Shaping a nanobody for glutaredoxin-1

This site on glutaredoxin-1, from Enterobacteriaceae, poses a problem of mixed chemistry. Hydrophobic side chains from a sheet and a helix lie beside charged residues and exposed backbone, so a binder must cover greasy surface without leaving polar groups buried and unpaired.

The target sequence: MYTVIFGRAGCPQCARVKELAEKVSKTQDNFEWRYVDIHADGVTRAALEQAAGKPIETVPQIFVDQKHIGSFTEFDKFVRKQFGRIK

The starting nanobody: DVQLVESGGGLVQAGGSLRLSCAASGFTFSDYTMYWGRQAPGKGREWVSFIIYGRDFTAYASSVKGRFTISRDNAKNTLYLQMNNLKPEDTALYYCAKAAKGGDDDDIDSWGQGTQVTVSS

Modelled complex:
Amino acid sequence: MYTVIFGRAGCPQCARVKELAEKVSKTQDNFEWRYVDIHADGVTRAALEQAAGKPIETVPQIFVDQKHIGSFTEFDKFVRKQFGRIK
Amino acid sequence: DVQLVESGGGLVQAGGSLRLSCAASGFTFSDYTMYWGRQAPGKGREWVSFIIYGRDFTAYASSVKGRFTISRDNAKNTLYLQMNNLKPEDTALYYCAKAAKGGDDDDIDSWGQGTQVTVSS
Repeated sequence: MYTVIFGRAGCPQCARVKELAEKVSKTQDNFEWRYVDIHADGVTRAALEQAAGKPIETVPQIFVDQKHIGSFTEFDKFVRKQFGRIK
Repeated sequence: DVQLVESGGGLVQAGGSLRLSCAASGFTFSDYTMYWGRQAPGKGREWVSFIIYGRDFTAYASSVKGRFTISRDNAKNTLYLQMNNLKPEDTALYYCAKAAKGGDDDDIDSWGQGTQVTVSS
């Protein structure tokens, strides 16, 4: 299972997603993840919208195994459903 | 000087396959997210696919998902697009692109000149 988080500098919700991913990776051996800063890595909004199949107005945006999950709330629900509650 | 040179286009029948290549020079290829885009006659540019610098995330426009595969060979500074089950609506000028870093997220820094793909029914 591979998770990619698209975010930017100065984004509190991006920090929340990173913290959750860190906690999950410490307890789940099959959970790998990567953070992509869209400015530093040159990822356009148009590209993210095409990958997600819908308009994207905010970060963070999370993909699990290349499927768009959403932002923090959707990722939190995904993690709980997949692995149970992570403290 | 950044240079992006596409090749591999041509005329192909519907259902056929083509593999496009993009030779890159003048920058550290392995550090950049790379894109394939296309432009059909009388239409604006359309994003097709991208691959991040680590090769561990690829994404596709919904119209090509499952048929096209983007890849890169960082040792050869080359970007690829494998196009299978081609359709007439895939007819376009295909180009590779490199986005600017640190600026507006929608800015493309450099474009190749493109390679023509024509799919006949």

Numbering runs sequentially along each chain, not by an antibody scheme. Every binding verdict here is computed from the interface of a predicted structure, with nothing measured. Each round makes one substitution in the binder and compares it with the parent sequence, the best design so far.

1. What's the likely effect of F to K at position 50? Likely a loss in predicted binding. In CDR2, the binder's F50 rests against the target's F6, V43, A47 and A51, whereas the lysine variant cannot be placed reliably. Burying a charge in this nonpolar patch is probably costly.

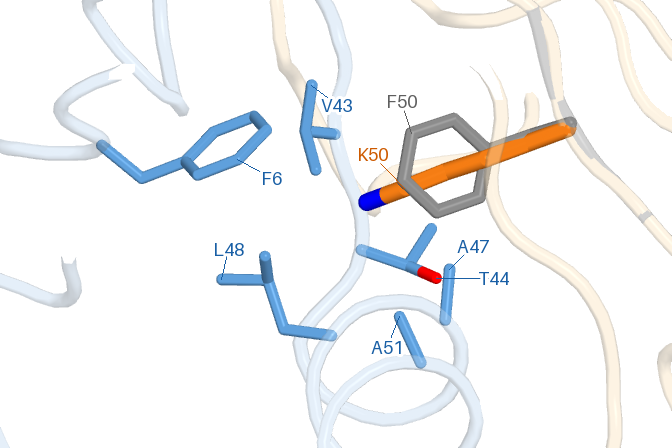
F to K at position 50, laid onto the parent's pose, with the old side chain gray, the new one orange, and target residues including F6, V43, A47 and A51 blue. These views use one predicted model apiece and draw its polar contacts as dashes; only those that persist from model to model count as bonds in the text.

2. Does K to W at position 101 hurt or help binding? It is predicted to hurt. The binder's K101, in CDR3, lies against the target's A40, and with tryptophan the docking becomes uncertain. Either the added bulk or the lost positive charge could be responsible.

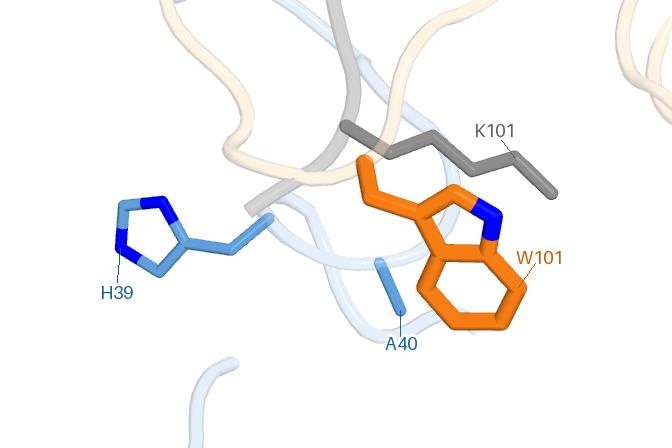
K to W at position 101, beside target H39 and A40.

3. Does A to D at position 59 favour binding or disfavour it? Disfavours it, by prediction. The binder's A59, in CDR2, meets the target's A51, while the aspartate variant yields no dependable complex. A carboxylate presumably sheds water here and finds nothing to pair with.

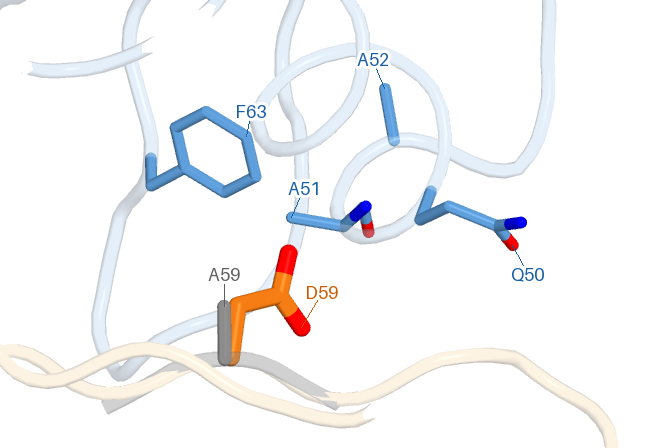
A to D at position 59, overlaid on the parent's pose near target Q50, A51 and F63.

4. T to L at position 58: keep or toss? Toss; modelled binding worsens. The binder's T58 hydrogen-bonds to Q66 in a target loop, and the leucine variant's placement is unclear. A small polar side chain may suit this part of CDR2 better than a larger greasy one.

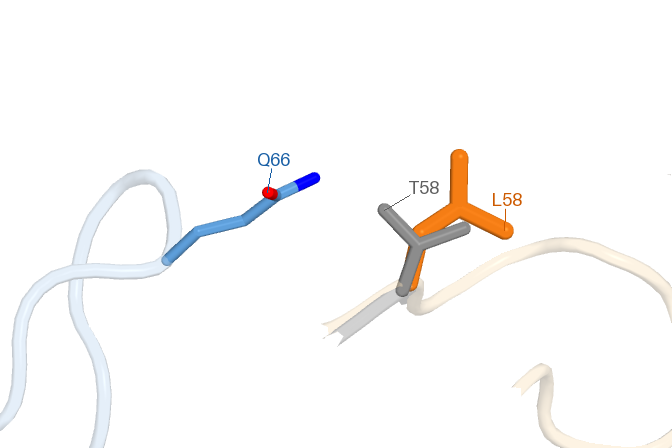
T to L at position 58, beside target Q66.

5. What is F to P at position 50 likely to do? Weaken predicted binding. The ring that covers the target's F6, V43, A47 and A51 is gone, and no trustworthy arrangement emerges. Proline offers less hydrophobic surface and may also distort the binder's strand.

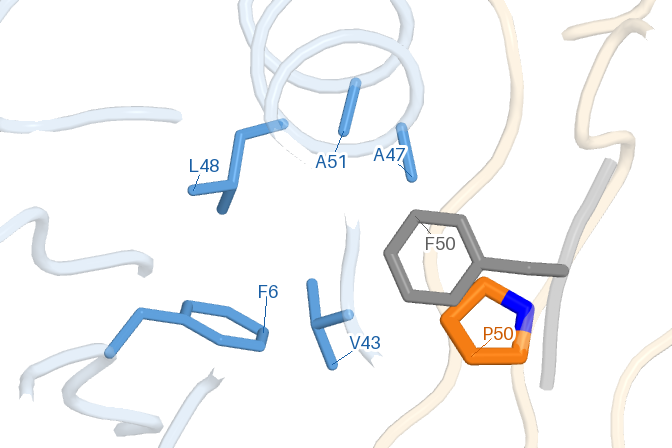
F to P at position 50, with target F6, V43, A47 and A51.

6. Does T to A at position 33 hurt or help? Neither, as computed. In CDR1, the binder's T33 hydrogen-bonds to the backbone of the target's D41 and leans on V43. Alanine only grazes D41, G42 and V43, and the binder's D56 stops packing against target R34. Threonine's contacts seem to add little, and the parent sequence stays unchanged.

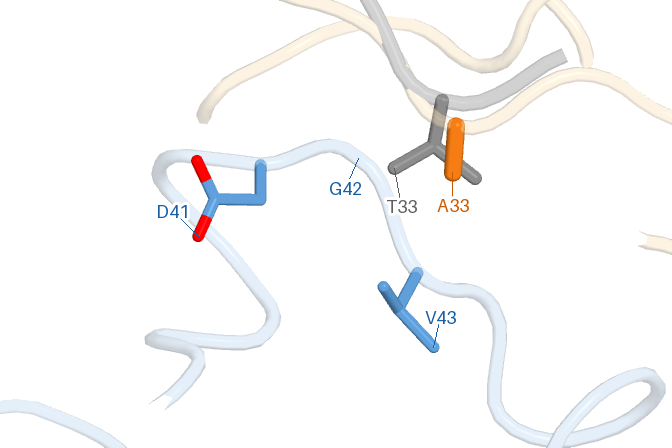
T to A at position 33, facing target D41, G42 and V43.

7. Does K to E at position 101 favour binding or disfavour it? It is expected to disfavour it. Lysine touches the target's A40, but the glutamate variant has no clear position on the target. The neighbouring target residue is the acidic D41, so a preference for positive charge would fit both this result and tryptophan's.

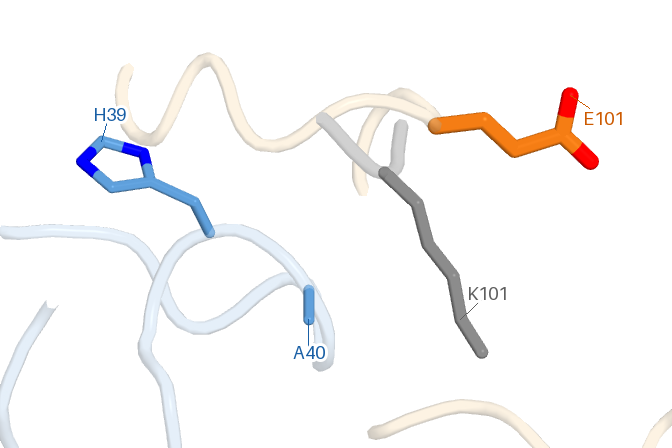
K to E at position 101, near target H39 and A40.

8. D to L at position 56: keep or toss, binding-wise? Toss; predicted binding falls. The binder's D56, in CDR2, sits against the target's Y2 and R34, with a hydrogen bond to the first and a salt bridge to the second. Leucine's side chain can form neither, but its complex is too uncertain to show whether those bonds, its bulk or the loop's shape matters.

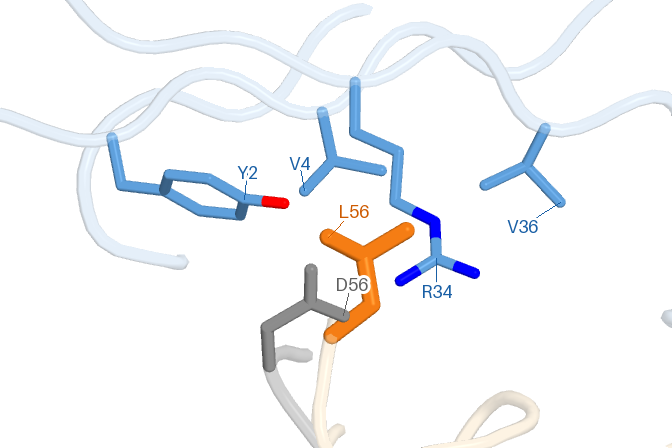
D to L at position 56, laid onto the parent's pose by target Y2, V4 and R34.

9. What's the likely effect of D to P at position 56? Likely a gain in predicted binding. Proline gives up aspartate's bonds and merely brushes the target's Y2. However, backbone hydrogen bonds appear from binder W47 to target Q50, binder Y53 to target R34, and binder R55 to target Y2. Proline's ring may hold CDR2 in a favourable turn, as leucine cannot, making the salt bridge dispensable. P56 joins the parent sequence.

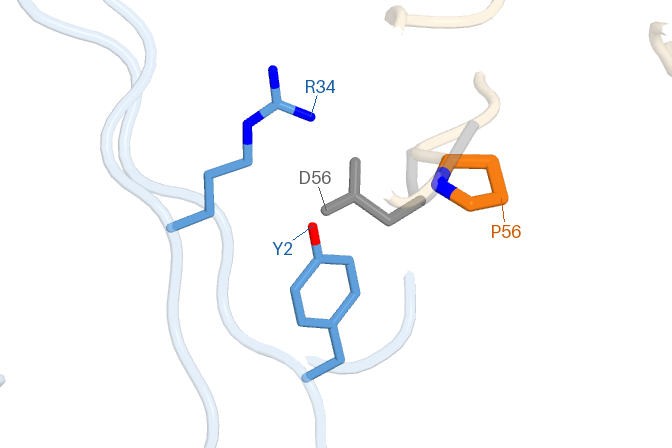
D to P at position 56, beside target Y2 and R34.

10. Does F to S at position 57 hurt or help? It hurts predicted binding badly. The binder's F57, in CDR2, nestles among V4, F6 and F63 on the target's sheet and reaches Q66. With serine, no convincing complex forms, probably because so small and polar a residue leaves this hydrophobic surface uncovered.

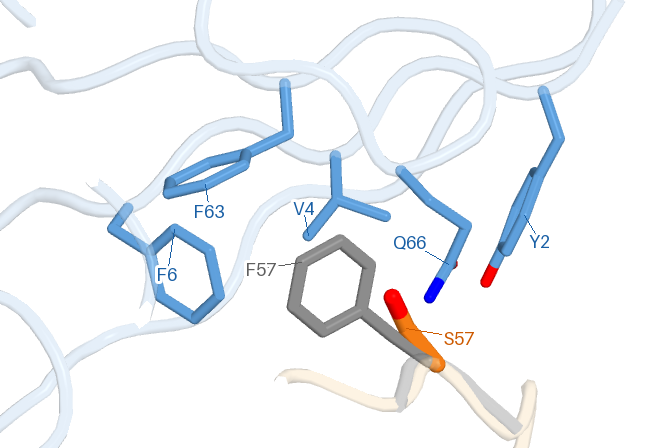
F to S at position 57, overlaid on the parent's pose among target V4, F6, F63 and Q66.

11. Does R to Y at position 55 favour binding or disfavour it? Strongly disfavours it, as modelled. The binder's R55, in CDR2, forms a salt bridge with the target's E32, lies along Y2, and makes backbone hydrogen bonds to Y2 and R34. The tyrosine variant does not dock reliably, which suggests that a neutral ring cannot replace the charge.

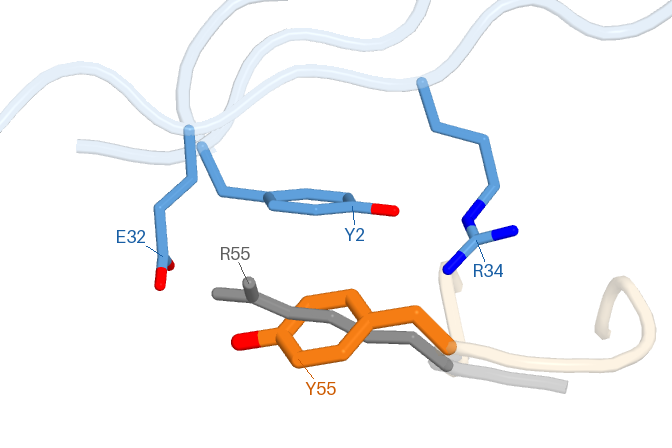
R to Y at position 55, with target Y2, E32 and R34.

12. D to E at position 105: keep or toss? Either; computed binding is about the same. In the current parent sequence, D105 of CDR3 only skims the target's I38, H39, V43, T44 and R45. Glutamate keeps the charge and gains a hydrogen bond between its backbone and that of R45, with no evident benefit. D105 stays.

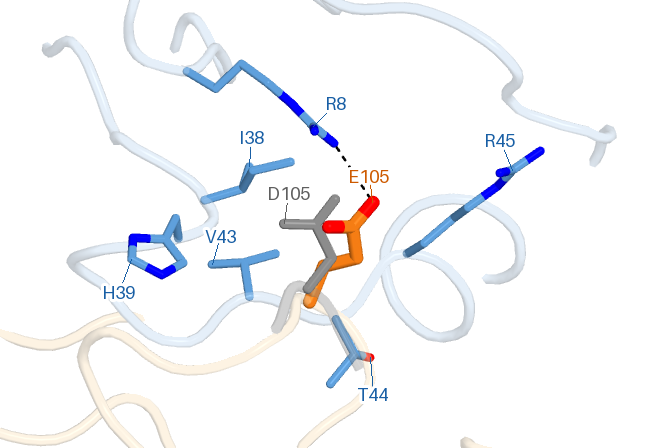
D to E at position 105, near target H39, T44 and R45.

13. What is R to L at position 55 likely to bring? A large loss in predicted binding. Arginine engages the target's Y2, E32 and R34, whereas the leucine variant's fit is unresolved. Neither leucine nor tyrosine can form a salt bridge with E32, so arginine's charge and reach probably count for more than bulk alone.

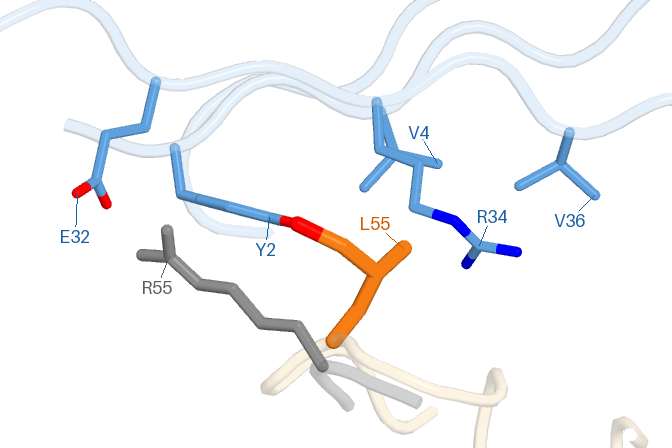
R to L at position 55, beside target Y2, E32 and R34.

14. Does T to N at position 33 hurt or help? It helps greatly, by prediction. Like threonine, asparagine hydrogen-bonds to the backbone of the target's D41. The binder's Y35, Y53 and F57 gain packing against target T44, R34 and A51 respectively, while binder A61 loses its contact with target Q50. The longer amide may bond at a distance that lets the whole interface settle. N33 is carried forward with P56.

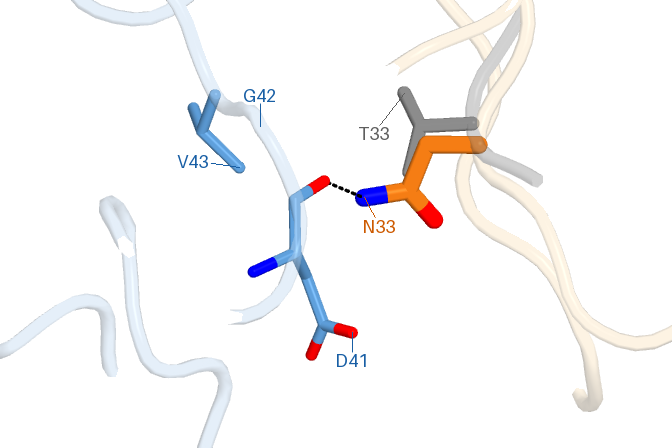
T to N at position 33, facing target D41, G42 and V43.

15. Does A to F at position 59 favour binding or disfavour it? It sharply disfavours predicted binding. Alanine fits against the target's Q50 and A51, while phenylalanine reaches V4, F6 and F63, the patch that binder F57 already uses. The binder's Y35 and W47 shift their contacts on the target, and backbone hydrogen bonds from binder W47 to target Q50 and binder R55 to target Y2 disappear. The extra ring seems to crowd the interface.

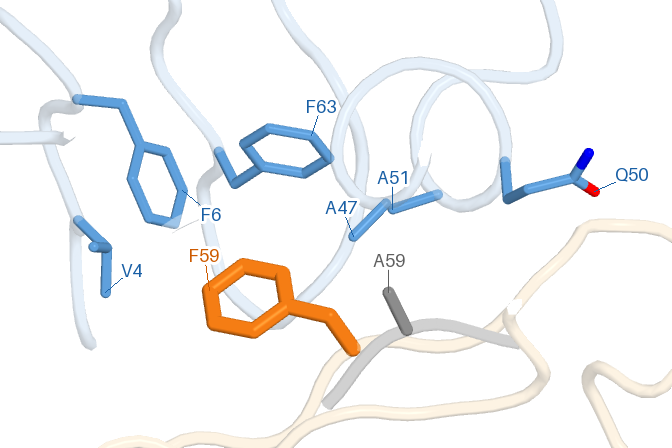
A to F at position 59, among target V4, F6, Q50, A51 and F63.

16. F to N at position 50: keep or toss? Toss; modelled binding drops steeply. The binder's F50 now covers the target's V43 and A47, and the asparagine variant lacks a credible placement. Together with lysine and proline, this points to a need for a large hydrophobic side chain.

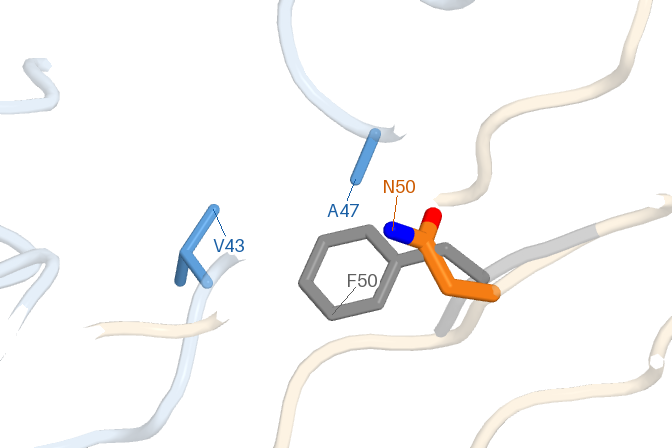
F to N at position 50, laid onto the parent's pose by target V43 and A47.

17. What's the likely effect of N to S at position 33? Likely a large loss in predicted binding. Serine loses the hydrogen bond to the target's D41 backbone and hardly reaches D41 or G42. Some contacts form elsewhere, but binder Y53 loses its packing with target R34, binder A100 its backbone bond to target G42, and binder K101 a salt bridge to target D41. Serine, like alanine and threonine, may lack the reach to seat the loops as asparagine does.

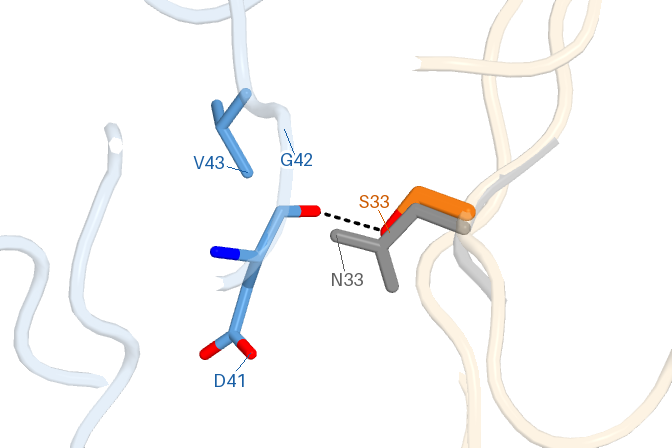
N to S at position 33, near target D41, G42 and V43.

18. Does F to M at position 57 hurt or help? It is predicted to hurt a great deal. Methionine still meets the target's V4, F6, F63 and Q66 but misses A51, and binder I52 gains contact with target V4. These small changes hardly explain so large a loss. A flat, rigid ring may simply fill the space better than a flexible chain.

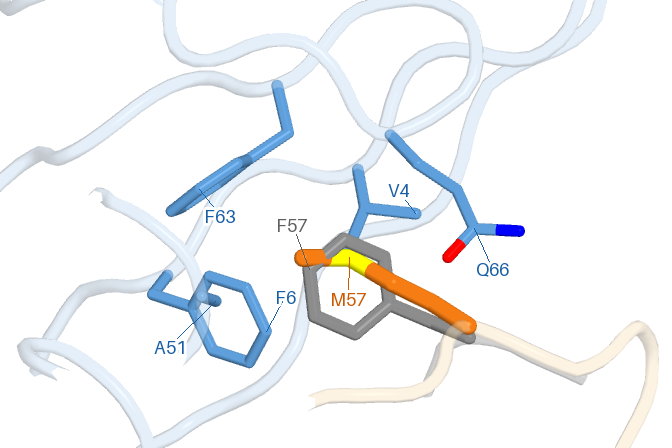
F to M at position 57, among target V4, F6, A51, F63 and Q66.

19. Does Y to D at position 35 favour binding or disfavour it? Heavily disfavours it, as computed. The binder's Y35, in CDR1, hydrogen-bonds to the backbone of the target's G42 and T44 and presses against T44. Aspartate scarcely reaches T44. Although the binder's W47 and Y53 pick up contacts, backbone bonds to target Q50 and G42 vanish. Aspartate is probably too short, and its charge hard to bury.

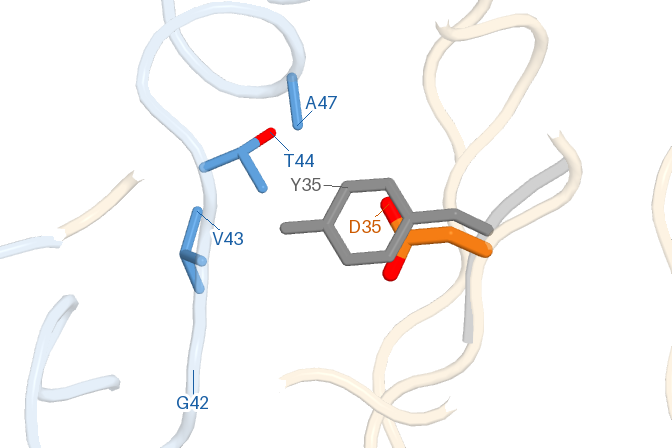
Y to D at position 35, with target G42, V43, T44 and A47.

The best design overall carries D to P at position 56 and T to N at position 33. Its interface is modelled with confidence, and it is predicted to bind far better than the start.

Its sequence: DVQLVESGGGLVQAGGSLRLSCAASGFTFSDYNMYWGRQAPGKGREWVSFIIYGRPFTAYASSVKGRFTISRDNAKNTLYLQMNNLKPEDTALYYCAKAAKGGDDDDIDSWGQGTQVTVSS

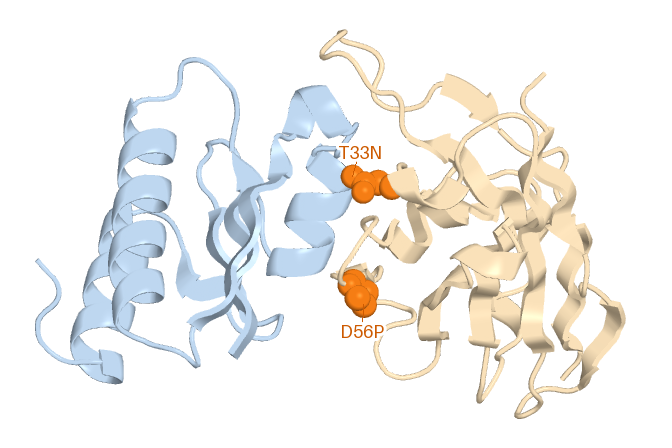
The whole final complex, with the target pale blue, the binder pale orange, and the side chains that differ from the start as orange spheres.

What does this target want from a binder? The predictions favour aromatic cover for its hydrophobic surface, with binder F50 over target V43 and A47, and binder F57 among target V4, F6, A51 and F63. Beside them, position 59 does best as a small, uncharged alanine, and position 58 prefers threonine to leucine.

Around that core, they favour polar side chains long enough to reach the target's backbone: binder N33 for D41, and binder Y35 for G42 and T44. The binder's positive R55 and K101 pair with the target's E32 and D41. Proline is preferred at binder position 56, apparently for the shape it gives CDR2, while position 105 accepts either acidic residue.

The predictions argue against replacing the binder's rings at 35, 50 or 57 with the nonaromatic residues tried, removing the positive charge at 55 or 101, adding bulk or negative charge at 59, placing leucine at 56, and shortening the asparagine at 33.